# Side-chain chemistry of a minibinder against Snapin

Snapin, a SNARE-associated protein, posed a problem of mixed surface chemistry. Its site spanned helices and a connecting loop, where leucines, isoleucines and valines lay among acidic residues in one stretch and basic residues in another. A binder had to cover the nonpolar groups while leaving the charges paired or solvated.

Target sequence: MAAGSGGPAARELFAEGLLQFLRPAVRQLDGHVHAVRESQVELREHIDSLATELCRINEDQKVALDLDPYVKKLLNARRRVVLVNNILQNAQERLRRLNHSVAKETMRRRAMLEAAGGYPQGLPSK

Starting 82-residue minibinder: NRRLRRIARLNRQQIRLLRQLLTVAQQIAAAGGGDRRLIREFQRLFRQFMRVHLQWPQAPIAVLGPEVKPELMKGSEDFIDV

Predicted complex (target, then binder):
């Protein structure tokens, strides 16, 4: 005989457990993406500062080193940083939608369990 | 998540190198533009920056799923010129 876990209540408890496991993982991943995005903004700002200073020096002074190739490489690096930051922003938006859906489904299933006569009386949990 | 921590580490390395590069560039200008020791230091630091920067794009591709990758891979060729 199967464990008798094929009933609707068992599926909902399993689904709720899975959703509650996923919520912290999604939140942790979202926090890491956010931290990386902020470091990308900081990196872009430093690239901009160096590129601006190199352009200023190149215009104002005769330097024994041709600075133009370095400025070109910095501008290319800047473009790559912005591109990746946009990708991260899209991923973060996807994670926020997933987190909202998980939270909403968790609340819906909890309400269903309470309505079905689970433990609405606030019994002491372990 | 390992890849996100690597990206953060690479970003910190790049920021440190960019700060050093800005300082050296300002020193080159203050010295009149002909100080070859400062110029060599700038070139060395810039090569280090590009080496770190080029490691960066490959790490996020697997974490973020199916994104456009060709623009991220272009930077590897620029490393040779510096």

All structures and binding changes described here were computed predictions, not experimental observations. In each round, a script mutated the parent sequence, meaning the best design up to that point. Mutated residues belong to the binder, and the residues they contact belong to Snapin.

## Helix 2 and its neighbors

Round 1 introduced Pro60Ala in binder helix 2, where the proline had rested against target Val84. Predicted affinity rose, and the variant became the parent sequence. Ala60 only grazed Val84, but binder Met50 now met target Lys73, and binder Lys74 formed a backbone hydrogen bond with target Arg80. Alanine supplies the backbone NH that proline lacks, so a more regular helix was a plausible cause.

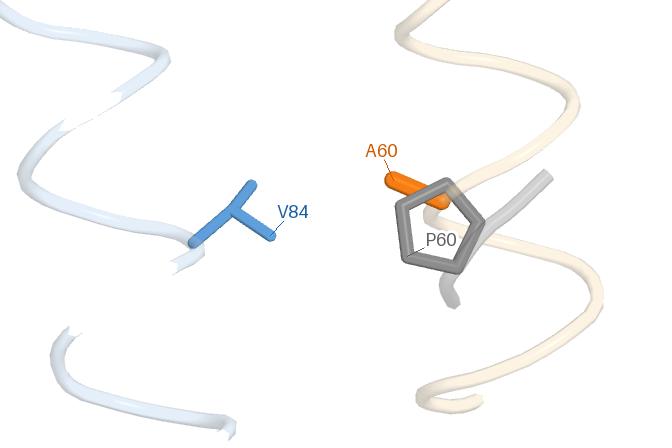
Pro60Ala beside target Val84, with the old side chain gray, the new one orange and target residues blue. Only one of the repeated predictions is pictured each time, with dashes for its possible hydrogen bonds; the description keeps to bonds found in a majority of the models.

Round 2 tested Gln26Arg + Ile39Met. Gln26 had contacted target Glu53, and Ile39 the target loop at Ala64 and Leu65. The variant was a poorer predicted binder. Arg26 stayed against Glu53, whereas Met39 shifted to Leu67 and Tyr70, and binder Gly33 lost its backbone hydrogen bond to Ala64. A looser hold on the loop may have been responsible.

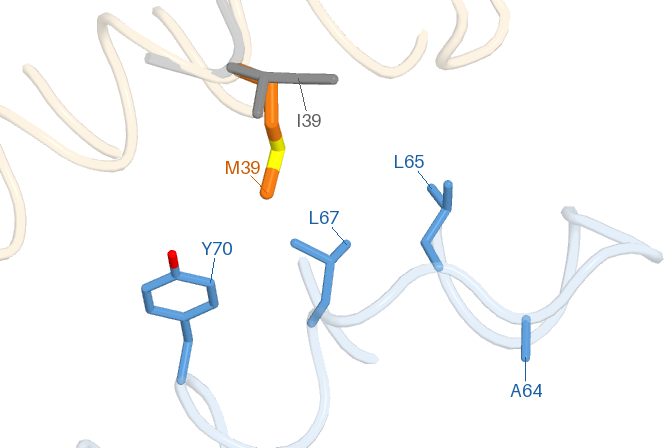
Ile39Met among target Ala64, Leu65, Leu67 and Tyr70.

In round 3, Arg36Pro replaced an arginine early in helix 2 that had brushed target Ala64. Computed binding went down. Pro36 had no lasting partner, and the distant binder Asp78 lost its hydrogen bond to target Asn76. With so little direct contact at stake, proline's constraint on the backbone was a likely explanation.

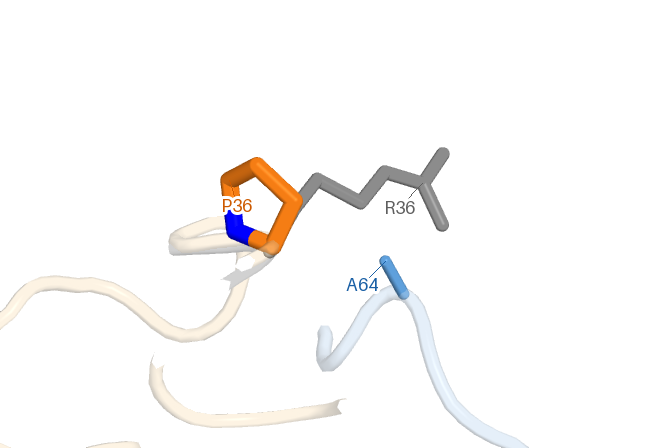
Arg36Pro near target Ala64.

## Helix 3, the following loop and the long helices

Round 4 combined Phe42Leu + Leu72Lys + Phe79Met. Phe42 had lain against target Leu54 and Tyr70, and Phe79 against Lys73, while Leu72 had covered Leu83 and Val84 and made a backbone hydrogen bond to Arg80. The set was predicted to be damaging. Leu42 only skimmed the target, and neither Lys72 nor Met79 held a contact. Lost nonpolar packing probably mattered, although the cost could not be assigned to one site.

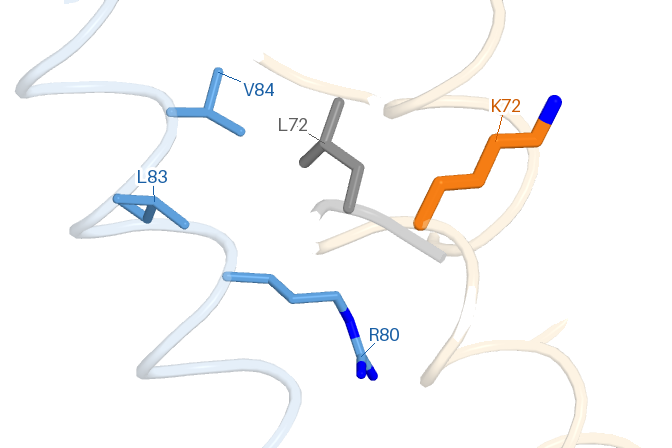
Leu72Lys with target Arg80, Leu83 and Val84.

Round 5 made Arg19Met + Leu72Gly, changing the same leucine and an arginine that had formed a salt bridge with target Glu42 and a hydrogen bond with His46. Predicted affinity fell. Met19 still lay against His46 but made neither polar bond, and Gly72 scarcely reached Arg79 and Leu83. A new salt bridge from binder Glu67 to target Arg94 apparently did not compensate.

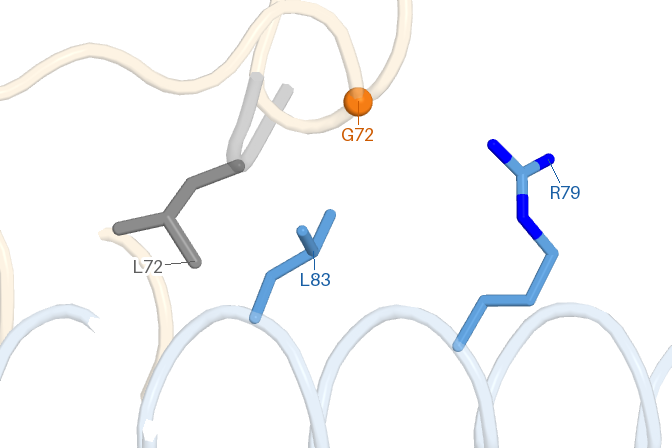
Leu72Gly near target Arg79 and Leu83, with the old binder superimposed on the new pose.

Round 6 introduced Gln26Arg + Lys74Glu + Gly75Asp. Gln26 had touched target Glu53, and both loop residues had made backbone hydrogen bonds to Arg80. Computed binding was essentially unchanged, and the parent sequence was retained. Arg26 formed a salt bridge with Glu53, as did Glu74 and Asp75 with Arg79. Desolvation of these charges, or packing lost elsewhere, may have offset the pairing.

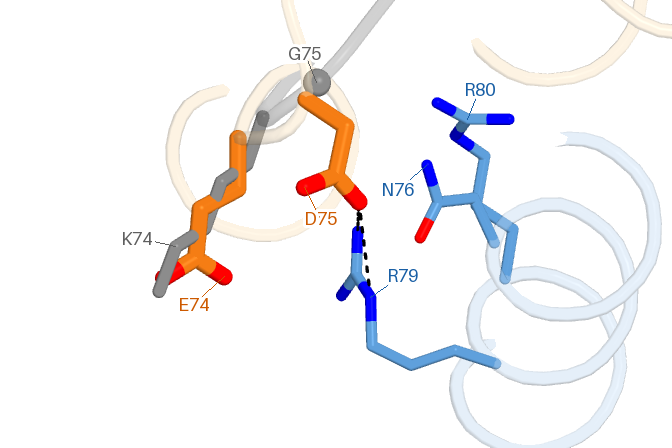
Lys74Glu + Gly75Asp with target Asn76, Arg79 and Arg80.

Round 7 paired Asn11Leu + Leu72Met. Asn11 had hydrogen-bonded to target Ser39, and Leu72 had engaged Arg80, Leu83 and Val84. The pair was predicted to be harmful. Leu11 lay against Val36, Ser39 and Gln40 without the hydrogen bond, and Met72 left its patch for a faint contact with Arg94. Either loss could have accounted for the decline.

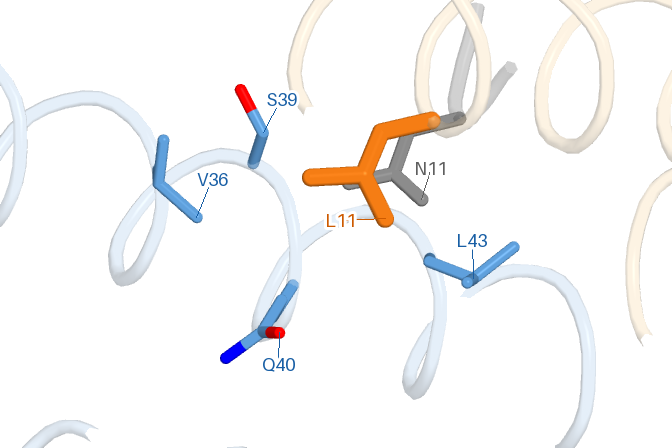
Asn11Leu among target Val36, Ser39, Gln40 and Leu43.

## The faces of helices 1 and 2

Round 8 tested Ile15Val + Leu18Val + Phe46Pro. Ile15 had contacted target Glu42, Leu43 and His46; Leu18, His46 and Ile47; and Phe46, Tyr70, Lys73 and Leu74. Predicted affinity fell sharply. The binder could no longer be placed reliably, so new contacts could not be read. A mid-helix proline may have disrupted the fold, and the shorter valines may have weakened packing.

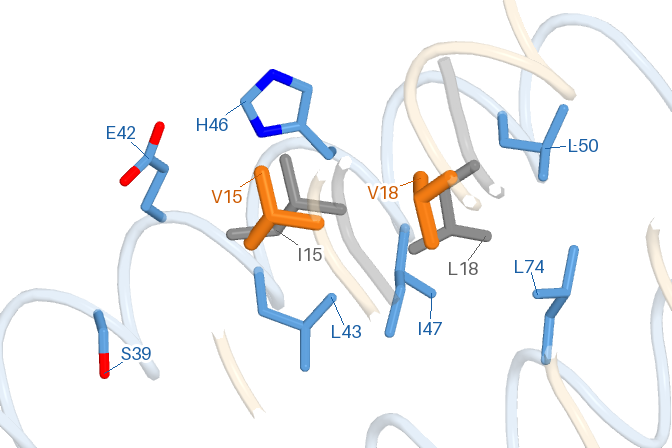
Ile15Val + Leu18Val near target Glu42, Leu43, His46 and Ile47.

Round 9 applied Leu22Lys + Arg36Pro + Glu71Asp. Leu22 had sat against target Leu50 and Glu53, Arg36 had grazed Ala64, and Glu71 had leaned on Leu83. Computed binding went down. Lys22 traded its packing for a hydrogen bond to Ser49, Pro36 held no contact, and Asp71 hardly reached Leu83. Because Arg36Pro alone had been unfavorable, the effects of the other mutations remained uncertain.

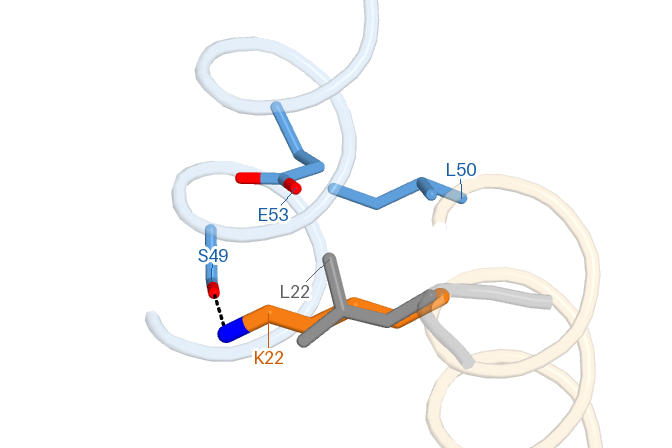
Leu22Lys with target Ser49, Leu50 and Glu53.

Round 10 isolated Gln26Arg, at the glutamine adjoining target Glu53. It was predicted to be harmless but offered no clear gain and was not kept. Arg26 formed a salt bridge with Glu53, perhaps worth little in competition with water. This result pointed to Ile39Met as the likelier liability in round 2.

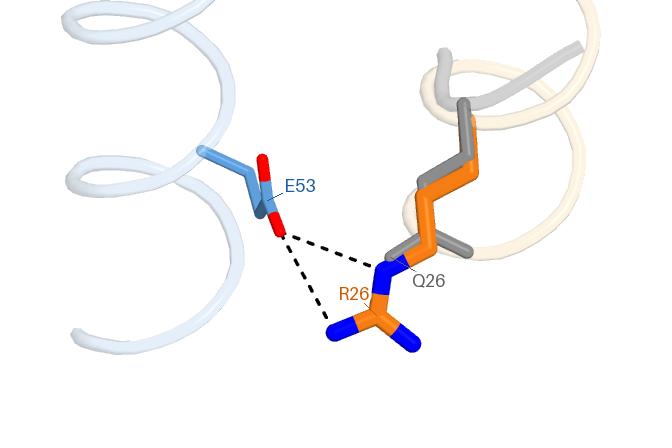
Gln26Arg opposite target Glu53.

In round 11, Ala60Asp replaced the alanine that had lightly touched target Val84. The result was a far poorer predicted binder. Asp60 made no stable contact, and the interactions that binder Met50 and Lys74 had gained in round 1 disappeared. Aspartate is a weak helix former and costly to desolvate beside valine, which could explain why alanine suited this position better.

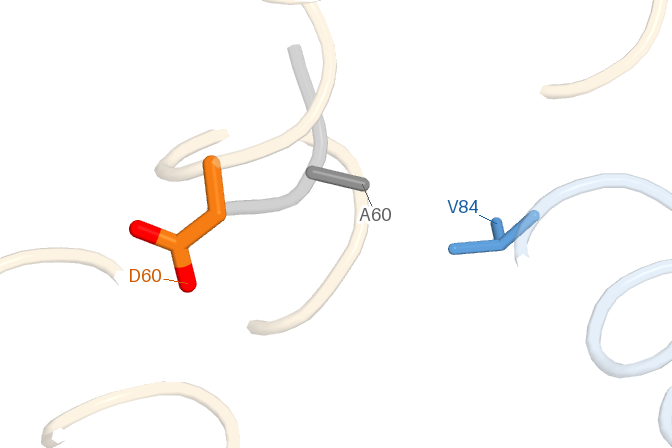
Ala60Asp beside target Val84.

## Helix 4, the loops and flanking positions

Round 12 made Asp78Tyr. The aspartate had hydrogen-bonded to target Asn76 and made a backbone hydrogen bond with Lys73. Predicted affinity fell. Tyr78 only brushed those residues, suggesting that a bulky ring could not reproduce the short polar connection.

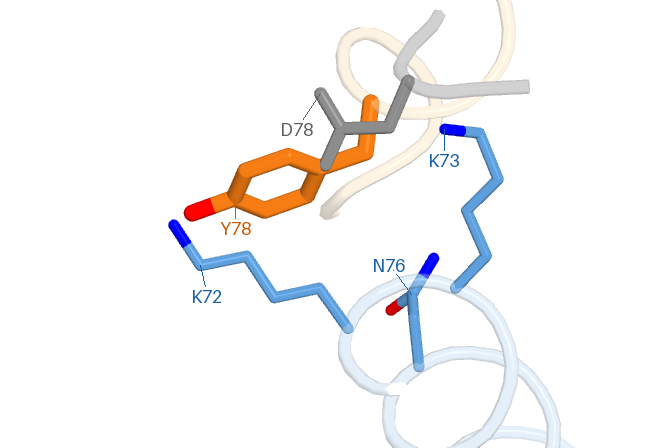
Asp78Tyr with target Lys72, Lys73 and Asn76.

Round 13 combined Gln26Arg + Glu41Arg, changing the neighbor of target Glu53 and a glutamate without a regular target partner. The pair was predicted to be tolerated, with no clear benefit, and was not adopted. Arg26 lay against Glu53 and Arg41 stayed unengaged, consistent with minor roles for both.

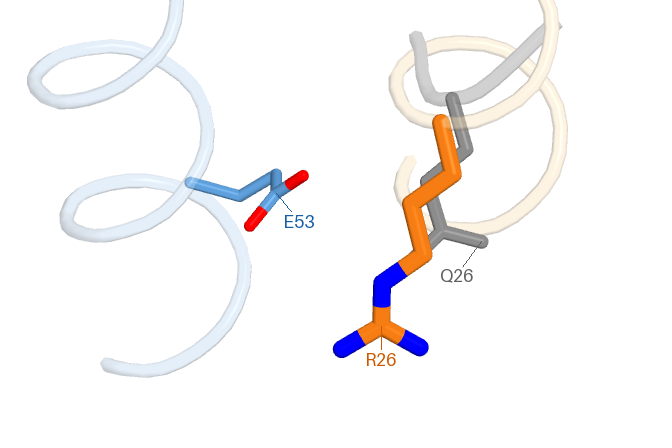
Gln26Arg next to target Glu53.

Round 14 tested Gly75Asp alone, at the glycine whose backbone had bonded to target Arg80. Computed binding held level, leaving the parent sequence in place. Asp75 preserved that bond, which presumably depended little on the side chain.

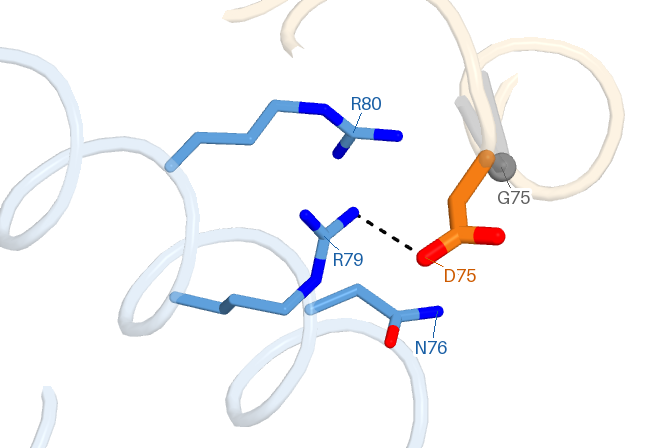
Gly75Asp near target Asn76, Arg79 and Arg80.

Round 15 introduced Gly33Asn + Ile80Lys. Gly33 had shared a backbone hydrogen bond with target Ala64, while Ile80 had lacked a lasting contact. The pair was predicted to be advantageous and was carried forward. Asn33 nestled against Lys62 and Val63 and hydrogen-bonded to the backbones of Lys62 and Ala64, whereas Lys80 remained free. A closer fit to the target loop was the likely reason, although neither mutation was tested alone.

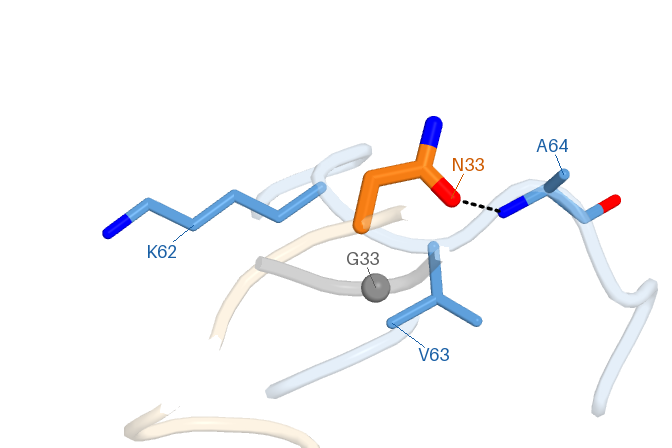
Gly33Asn against target Lys62, Val63 and Ala64.

## Contacts along the helical bundle

Round 16 applied Phe42Met + Gln43Ile + Val82Ala. Phe42 had contacted target Leu54 and Tyr70, Gln43 had met Leu65, and Val82 had touched Lys73. Computed binding went down. Ile43 kept Leu65, but Met42 made only glancing contacts and Ala82 disengaged. As in round 4, removing the ring at position 42 may have contributed.

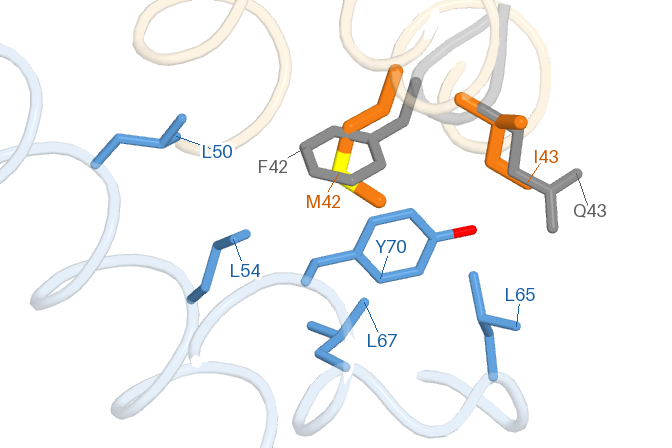
Phe42Met + Gln43Ile among target Leu54, Leu65, Leu67 and Tyr70.

Round 17 paired Leu22Lys + Ser76Asp. Leu22 had lain across target Ser49, Leu50 and Glu53, and Ser76 had hydrogen-bonded to Arg80. This was a poorer predicted binder. Asp76 formed a salt bridge with Arg80, while Lys22 engaged only Ser49. Losing leucine's contact with Leu50 plausibly outweighed the polar gains.

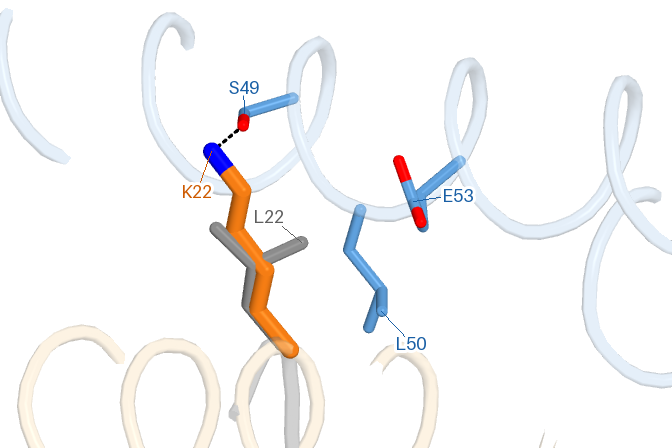
Leu22Lys beside target Ser49, Leu50 and Glu53.

Round 18 tested Arg5Gln + Ala8Leu + Pro57Ala. Arg5 had lacked a consistent partner, Ala8 had skimmed target Val36 and Ser39, and Pro57 had rested on Arg80. Predicted affinity rose, and all three entered the parent sequence. Leu8 settled against Val36, Gln5 grazed His32, and Ala57 held no contact, while binder His53 and Trp56 gained contacts with target Arg80 and Gln40, respectively. Added nonpolar burial and a more regular helix 2 were both possible causes.

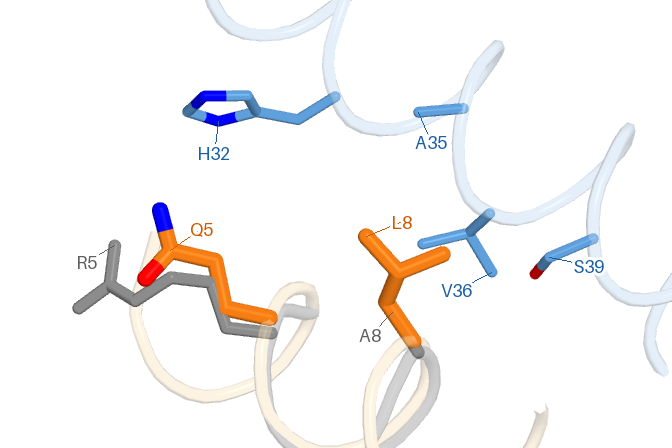
Arg5Gln + Ala8Leu with target His32, Ala35, Val36 and Ser39.

Round 19 made Gln43Met + Phe46Met. Gln43 had touched target Leu65, and Phe46 had spanned Tyr70, Lys73 and Leu74. Predicted affinity was about the same, and the pair was not kept. Met43 only brushed Tyr70, but Met46 retained Tyr70 and Lys73, suggesting that a flexible nonpolar chain could stand in for this ring.

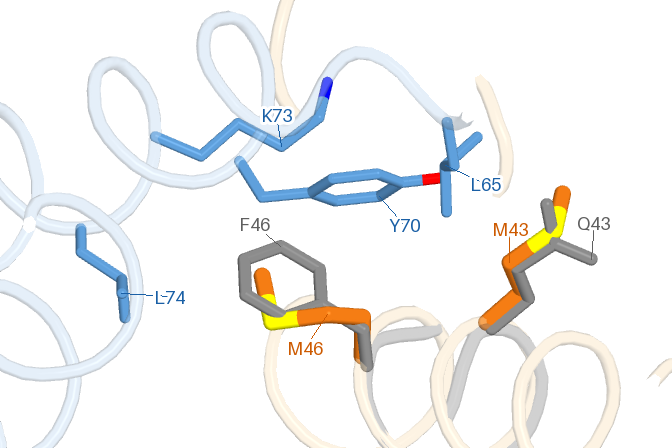
Gln43Met + Phe46Met near target Leu65, Tyr70, Lys73 and Leu74.

## The whole interface

The best design came from round 18 and carried Arg5Gln + Ala8Leu + Gly33Asn + Pro57Ala + Pro60Ala + Ile80Lys. It was a far better predicted binder than the starting design, and its interface was modelled with confidence.

Final sequence: NRRLQRILRLNRQQIRLLRQLLTVAQQIAAAGNGDRRLIREFQRLFRQFMRVHLQWAQAAIAVLGPEVKPELMKGSEDFKDV

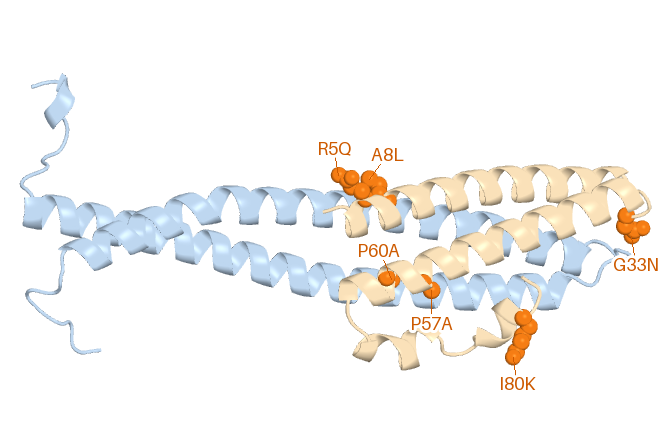
The final complex, with Snapin pale blue, the binder pale orange and side chains that differ from the start as orange spheres.

The predictions favored an extended nonpolar face. On binder helix 1, Leu4, Leu8, Ile15, Leu18, Leu21 and Leu22 followed the target from His32 to Glu53. Binder Phe42 covered target Leu54 and Tyr70, position 46 accepted phenylalanine or methionine, and binder Trp56, Ala60, Leu64 and Leu72 gathered around target Val84. Polar side chains were favored where they had well-placed partners: binder Asn11 with target Ser39, Arg19 with Glu42 and His46, Asn33 with the target loop backbone, and Asp78 with Asn76. Many of these assignments rested on modelled contacts or combined mutations, and the clearest isolated preference was for small, uncharged, helix-forming alanine at position 60.

Extra salt bridges from binder positions 26, 74 and 75 brought no evident predicted gain. Every variant that replaced binder Leu22, Phe42 or Leu72 fared worse, although always alongside other mutations, so the predictions favored keeping these side chains. They argued most directly against proline at binder position 36, tyrosine at 78 and, above all, aspartate at 60.